Nanobody variants against a Streptomyces peptidase A2 domain-containing protein

The target was a peptidase A2 domain-containing protein from Streptomyces, possibly a single domain of it: MIVPPTVGGHQHLVIDTGAEDTKCTLSSYSDRVALGRADPYLVIRIPASTRAQLYDLRAGTYDILIETGQDWDRESNTFLMPRSQRRSMQPLRLFGPHTLILTTYPVQNGDFLLTDI

The starting binder was this nanobody, numbered sequentially like the target: DVQLVESGGGLVQPGGSLRLSCAASGFTFSDYAMGWFRQAPGKEREFIGAIAARINLIYYADSEQGRFTISRDNSKNTLYLQMNSLRPEDTAVYYCAKDSRRNDNLPLEEDFAYWGQGTLVTVSS

Here is the predicted structure of the unmutated complex.
Amino acid sequence: MIVPPTVGGHQHLVIDTGAEDTKCTLSSYSDRVALGRADPYLVIRIPASTRAQLYDLRAGTYDILIETGQDWDRESNTFLMPRSQRRSMQPLRLFGPHTLILTTYPVQNGDFLLTDI
Amino acid sequence: DVQLVESGGGLVQPGGSLRLSCAASGFTFSDYAMGWFRQAPGKEREFIGAIAARINLIYYADSEQGRFTISRDNSKNTLYLQMNSLRPEDTAVYYCAKDSRRNDNLPLEEDFAYWGQGTLVTVSS
Repeated sequence: MIVPPTVGGHQHLVIDTGAEDTKCTLSSYSDRVALGRADPYLVIRIPASTRAQLYDLRAGTYDILIETGQDWDRESNTFLMPRSQRRSMQPLRLFGPHTLILTTYPVQNGDFLLTDI
Repeated sequence: DVQLVESGGGLVQPGGSLRLSCAASGFTFSDYAMGWFRQAPGKEREFIGAIAARINLIYYADSEQGRFTISRDNSKNTLYLQMNSLRPEDTAVYYCAKDSRRNDNLPLEEDFAYWGQGTLVTVSS
């Protein structure tokens, strides 16, 4: 994880990646509304075809940024050859006792809608 | 000097369960991400999953997520792999591995630099 969560909680999030290596950024939607901007709550790089299990997350509403690419650079924590950037069309609502599954690629009946940037 | 010693392998029936352990020494265990790999006869080494150093993050390769669970106990310097619903296709030598970089919570698979000798798991009737 590139930026770990600064405040814990009891929420569980699953992130499923597709055919491409993926950088996922969660930022507090509530903080953005209240403060005009939000620092990333967590930033994680996940390999292609991988299910990441994130535990102990703070409950909240999050904006999501999904980036894919090639040639990951560990010094800058970015892809040197970026392919796509997508963001959530609606904030992720991370509440309750259930596990949410975030799919970072288009699927029929997916939990999230992403749009190209 | 980094040492990783896997144990808990053996013969198990299909549908059975097995827990592997990896005892670590020679480094500050809690500062490093740890991973599990396996190599079946005649196949290339396969990534199973990894667990982060300082946060509760675990990630698994696609097909093993529902049957395998990775955990760590930093007080015992030990990494675990719980394998359930075992199938003959899970027969392999299982390796634990250490990330080369301190406090890197999400290494690339090629960043795992130190390996144990492996423990054999055989799933057969």

All structures and outcomes here were computed predictions, and none was confirmed by experiment.

The first mutant changed binder isoleucine 58 to serine, in CDR2, and was expected to be a stronger binder, so it became the reference. Both residues made a backbone-to-backbone hydrogen bond with target Gln53, on a strand. Such a bond needs no particular side chain, and the contacts did not explain the gain.

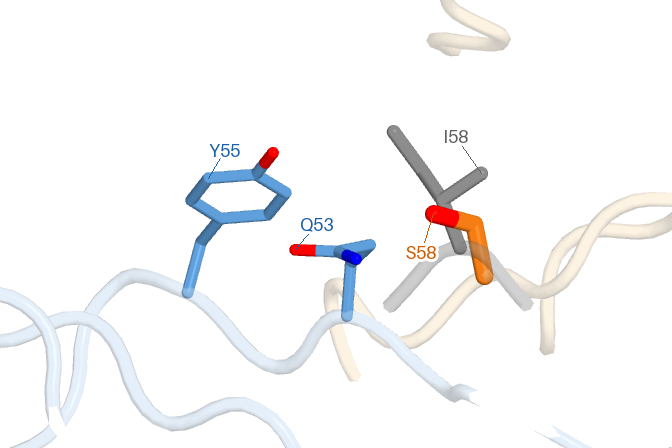
Isoleucine 58 to serine, with the old side chain in gray, the new one in orange, and target Gln53 and Tyr55 in blue. These views use one predicted model apiece and draw its polar contacts as dashes; the text goes by what most predictions agree on, which may be fewer bonds.

Changing aspartate 104 to serine, in CDR3, was expected to give a far weaker binder. Asp104 had formed a salt bridge with target Arg74 in the starting design but had no steady contact in the reference. The mutant could not be placed reliably on the target, which the reference's contacts left unexplained.

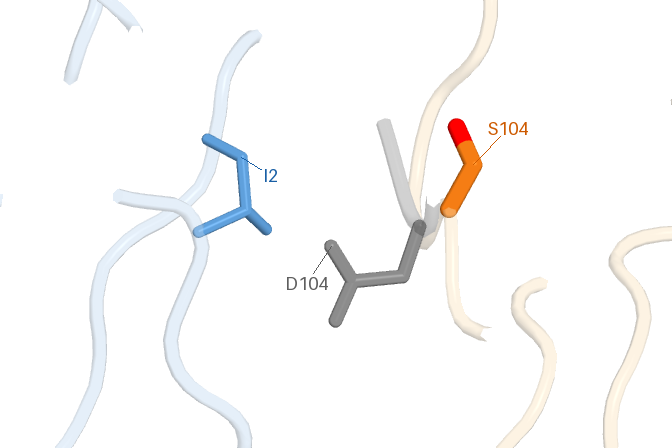
Aspartate 104 to serine, with target Ile2.

A double mutant, isoleucine 55 to tryptophan in CDR2 and serine 100 to aspartate in CDR3, was predicted to be a much weaker binder. Ile55 had rested against target Pro4 and Pro5, whereas tryptophan reached target Met1, Pro5, Asp56 and Leu57 and hydrogen-bonded to the Tyr55 backbone. Binder Tyr60 also gained packing on target Gln53. Ser100 had grazed target Arg74, and Asp100 found no lasting partner. Broader contact thus brought no benefit, though neither replacement could be blamed alone.

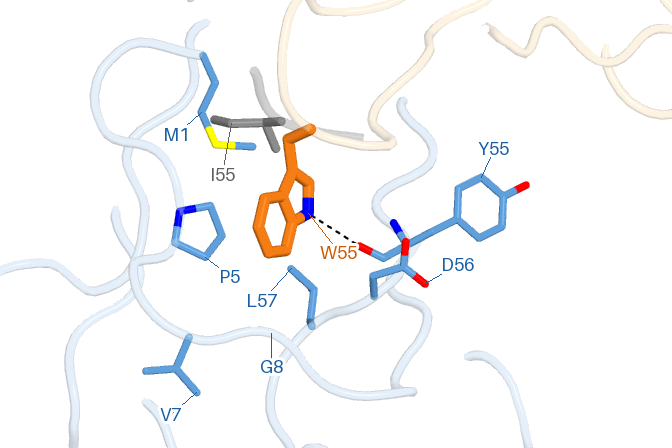
Isoleucine 55 to tryptophan, with target residues including Met1, Pro5, Tyr55 and Asp56.

With leucine 57 to tyrosine, in CDR2, a far weaker binder was expected. Leu57 had packed against target Ile44 and Leu54, and the mutant's binding mode was uncertain. A large ring with a polar tip may have fitted these aliphatic side chains poorly.

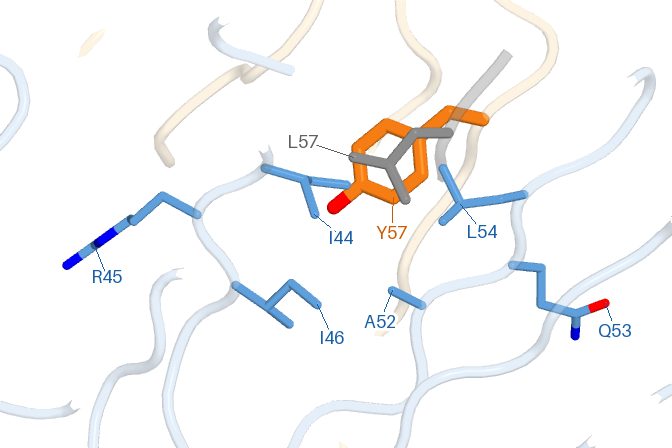
Leucine 57 to tyrosine, with target Ile44, Leu54 and their neighbors.

The CDR2 replacement of isoleucine 55 to asparagine was also expected to make a much weaker binder. Isoleucine had lain against target Pro4 and Pro5, while asparagine yielded no dependable complex. A polar amide was probably a poor partner for the nonpolar proline rings.

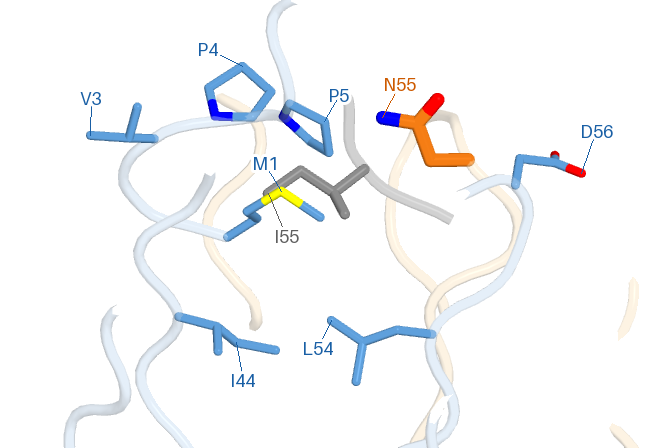
Isoleucine 55 to asparagine, with target residues including Met1, Pro4 and Pro5.

Aspartate 104 to isoleucine, in CDR3, gave a mutant predicted to be a far weaker binder. Its position on the target was unresolved, although Asp104 had no steady contact to lose. Since a small polar residue and a hydrophobic one fared alike, the negative charge itself may have mattered.

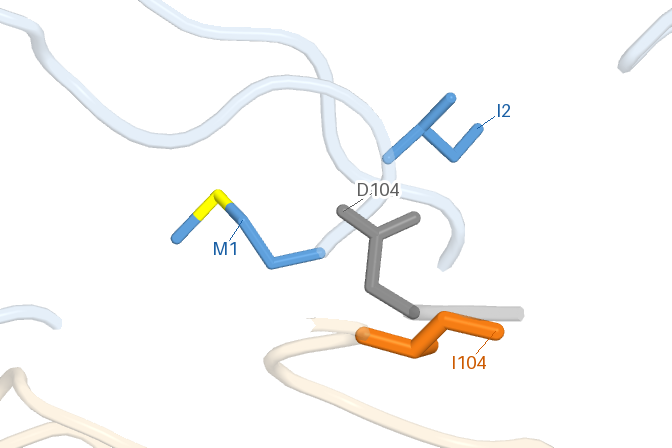
Aspartate 104 to isoleucine, with target Met1 and Ile2.

The mutant carrying asparagine 105 to tryptophan, in CDR3, was expected to be a much weaker binder. Asn105 had hydrogen-bonded to target Asn77, and no convincing arrangement emerged with tryptophan. Either losing the amide or crowding the loop could have been responsible.

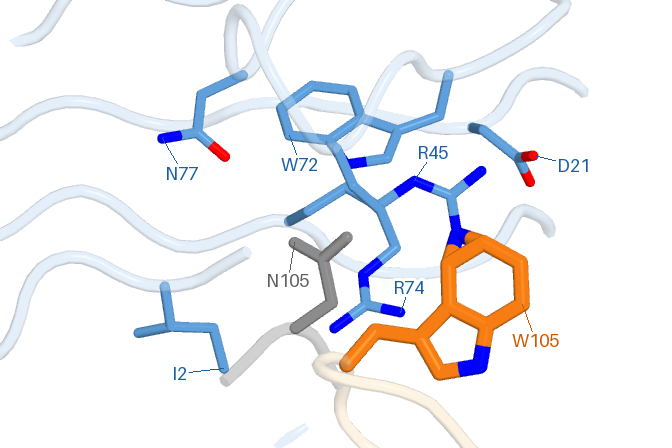
Asparagine 105 to tryptophan, with target residues including Trp72, Arg74 and Asn77.

Asparagine 56 to isoleucine in CDR2, together with aspartate 99 to glutamate in CDR3, was predicted to produce a far weaker binder. Asn56 had paired backbones with target Tyr55, packed against it and hydrogen-bonded to target Asp56. Binder Asp99 had formed a salt bridge with target Arg74. The mutant had no trustworthy placement. Isoleucine lacks a hydrogen-bonding side chain and glutamate holds its charge farther out, but their effects could not be separated.

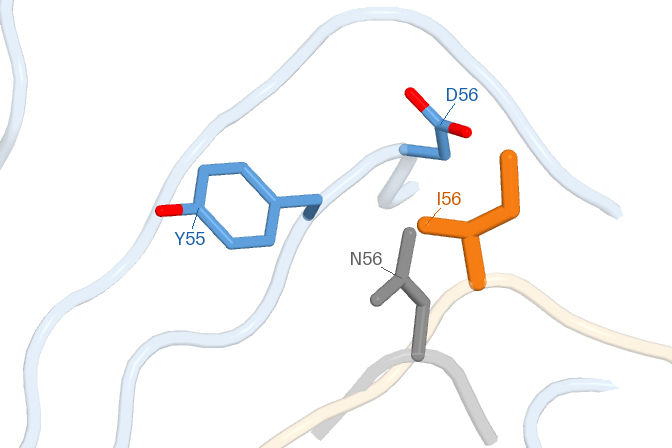
Asparagine 56 to isoleucine, with target Tyr55 and Asp56.

For aspartate 111 to glutamine, in CDR3, the expectation was again a much weaker binder. Asp111 had leaned on target Arg74 and formed a salt bridge with it, and the mutant complex was poorly defined. Neutral glutamine cannot make that bridge, which suggested that the charge pair was important.

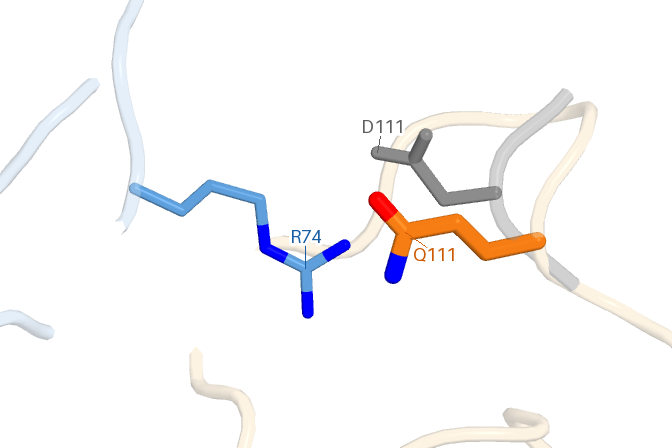
Aspartate 111 to glutamine, with target Arg74.

Leucine 106 to serine, in CDR3, was expected to give a stronger binder, and it joined Ser58 in the reference. Leu106 had hydrogen-bonded through its own backbone to target Arg45, whereas serine bonded to that arginine's backbone and packed against the residue. The whole nanobody shifted. Its Tyr59 gained packing on target Ile44 and Ile46, and its Tyr60 gained a backbone bond with target Arg51. In exchange, binder Asp99 and Arg101 lost salt bridges to target Arg74 and Glu75, respectively, and binder Leu108 left target Pro47. The smaller residue may have let the nanobody settle better against the target's strands.

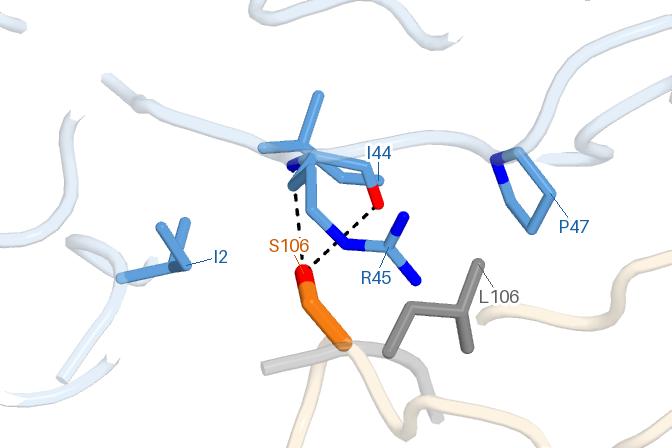
Leucine 106 to serine, with target Ile2, Ile44, Arg45 and Pro47.

Changing tyrosine 59 to glutamate, in CDR2, was predicted to leave a far weaker binder. The ring had covered target Ile44, Ile46, Pro47, Thr50 and Ala52, and without it the nanobody could not be positioned with confidence. A carboxylate was probably ill suited to this largely nonpolar patch.

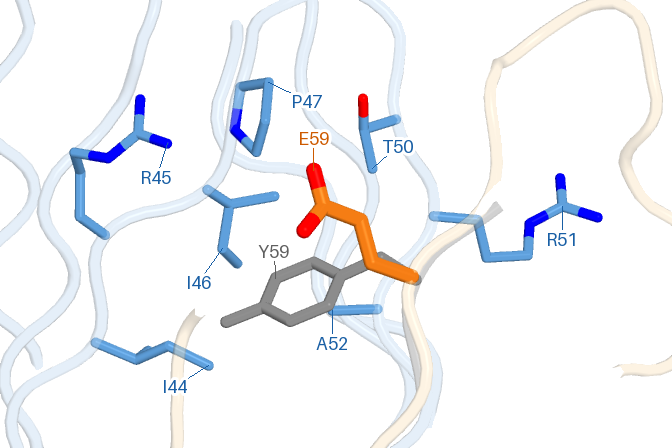
Tyrosine 59 to glutamate, laid onto the reference's pose, with target residues including Ile44, Ile46 and Ala52.

The CDR2 mutant leucine 57 to valine was expected to be a stronger binder and became the reference. Leucine had touched target Ile44 and Leu54, while valine touched only Leu54 in this model, so added contact did not account for the gain. Together with the tyrosine result, this suggested a preference for a compact side chain, perhaps helped by valine's tendency to form strands.

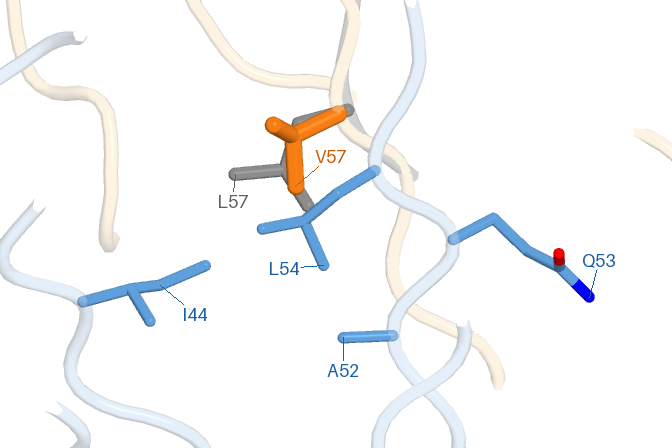
Leucine 57 to valine, with target Ile44, Ala52, Gln53 and Leu54.

Combining asparagine 56 to serine with tyrosine 59 to histidine, both in CDR2, was expected to make a much weaker binder. Asn56 had engaged target Tyr55 and Asp56, and Tyr59 had covered target Ile44, Ile46, Thr50 and Ala52. No reliable complex was obtained. Serine may have been too short or histidine too polar, but neither was tried alone.

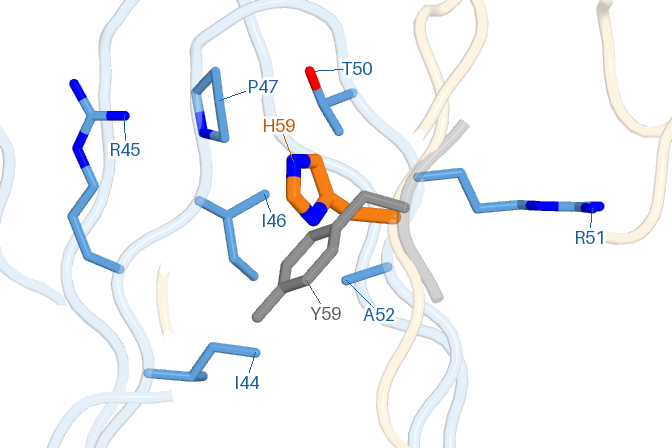
Tyrosine 59 to histidine, with target residues including Ile44, Ile46, Thr50 and Ala52.

Another CDR2 pair, arginine 54 to threonine and serine 58 to isoleucine, was predicted to give a stronger binder, and both replacements were carried forward. Neither residue at binder position 54 held a steady contact, and the restored Ile58 kept the backbone bond with target Gln53. The contacts offered no explanation, and although serine had earlier been preferred at 58, Thr54 could not be given sole credit in this altered background.

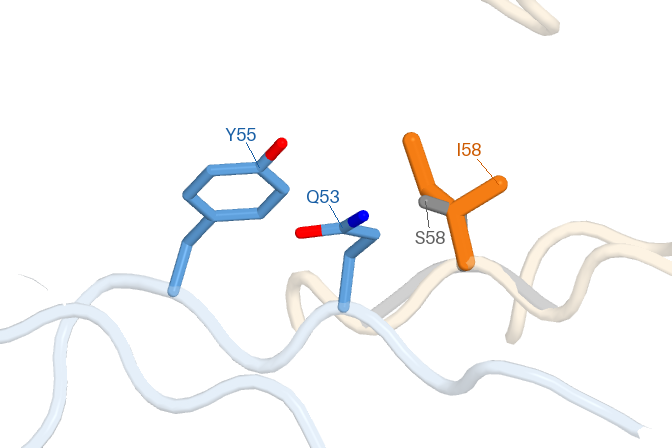
Serine 58 to isoleucine, with target Gln53 and Tyr55.

Tyrosine 59 to phenylalanine, in CDR2, was expected to yield a binder of similar strength and was not kept. Both rings lay against target Ile44, Ile46, Thr50 and Ala52, so the hydroxyl appeared dispensable. Elsewhere, binder Ser106 picked up target Met1, while binder Ile55 lost target Pro4.

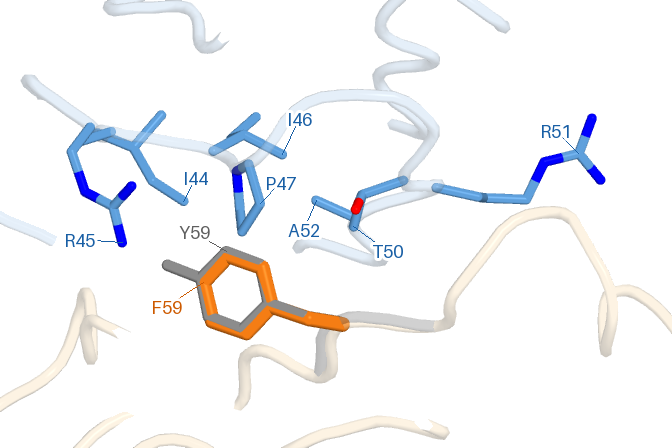
Tyrosine 59 to phenylalanine, with target residues including Ile44, Ile46, Thr50 and Ala52.

After aspartate 104 to glutamate, in CDR3, predicted binding was about the same, and the reference stood. Asp104 was by then forming a salt bridge with target Arg74 again, and glutamate preserved it. Charge seemed to matter more here than length.

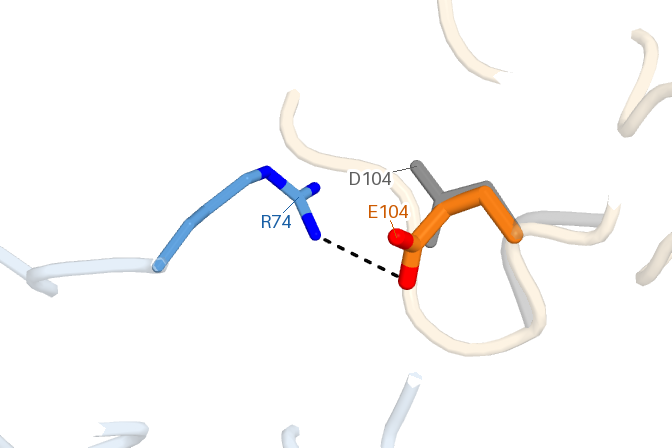
Aspartate 104 to glutamate, with target Arg74.

The mutant with isoleucine 58 to leucine, in CDR2, was expected to be a comparable binder and was not adopted. The backbone bond with target Gln53 persisted, as suited a position working through its main chain, though binder Ile55 lost its packing on target Pro4.

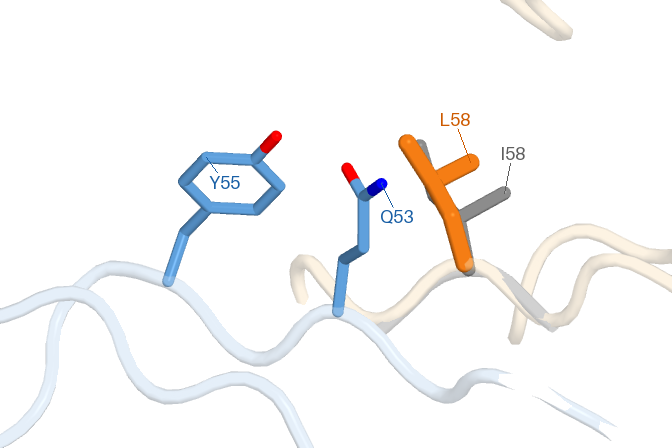
Isoleucine 58 to leucine, with target Gln53 and Tyr55.

Asparagine 56 to arginine, in CDR2, left expected binding essentially unchanged, so asparagine stayed. Arginine retained the backbone bond and packing with target Tyr55 and turned the hydrogen bond to target Asp56 into a salt bridge. Either kind of polar partner apparently served that aspartate.

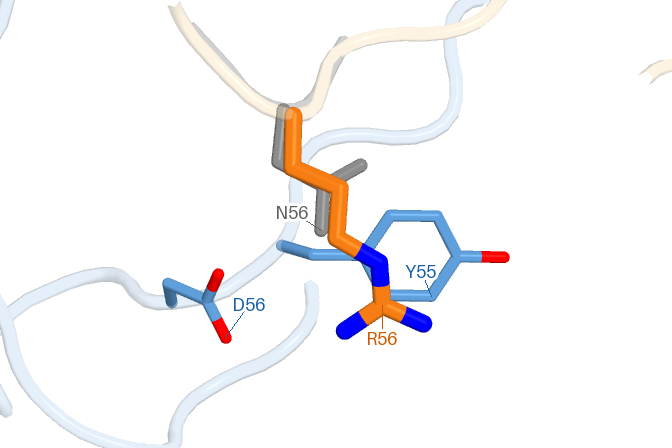
Asparagine 56 to arginine, with target Tyr55 and Asp56.

The best design carried arginine 54 to threonine, leucine 57 to valine and leucine 106 to serine, with position 58 back at isoleucine. It was expected to be a far stronger binder than the starting nanobody, and its interface was predicted with confidence. Its sequence was: DVQLVESGGGLVQPGGSLRLSCAASGFTFSDYAMGWFRQAPGKEREFIGAIAATINVIYYADSEQGRFTISRDNSKNTLYLQMNSLRPEDTAVYYCAKDSRRNDNSPLEEDFAYWGQGTLVTVSS

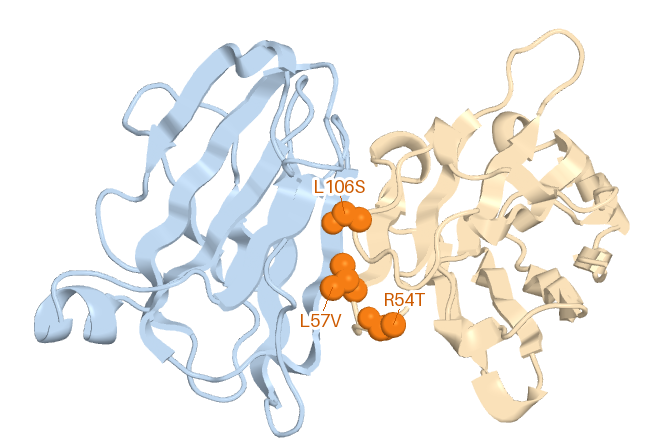
The final complex, with the target in pale blue, the binder in pale orange and the side chains that differ from the start as orange spheres.

Overall, the predictions favored a binder that ran alongside a target strand and its adjoining loop, with binder residues 56, 58, 60 and 62 pairing backbones with target Tyr55, Gln53, Arg51 and Ser49, respectively. Along that stretch of the binder they favored isoleucine at 55 against target Pro4, asparagine or arginine at 56 for target Asp56, compact valine at 57 against target Ile44 and Leu54, and tyrosine or phenylalanine at 59 over the nonpolar patch around target Ile46. Position 58 accepted serine, isoleucine or leucine. In CDR3 they favored serine at 106 beside target Arg45 and acidic residues at 104 and 111 for target Arg74, while binder Leu108 rested on target Arg45, Trp72 and Arg74. They disfavored neutralizing either acid, or giving the binder a polar amide at 55, a negative charge at 59, or a bulky aromatic ring at 57 or 105.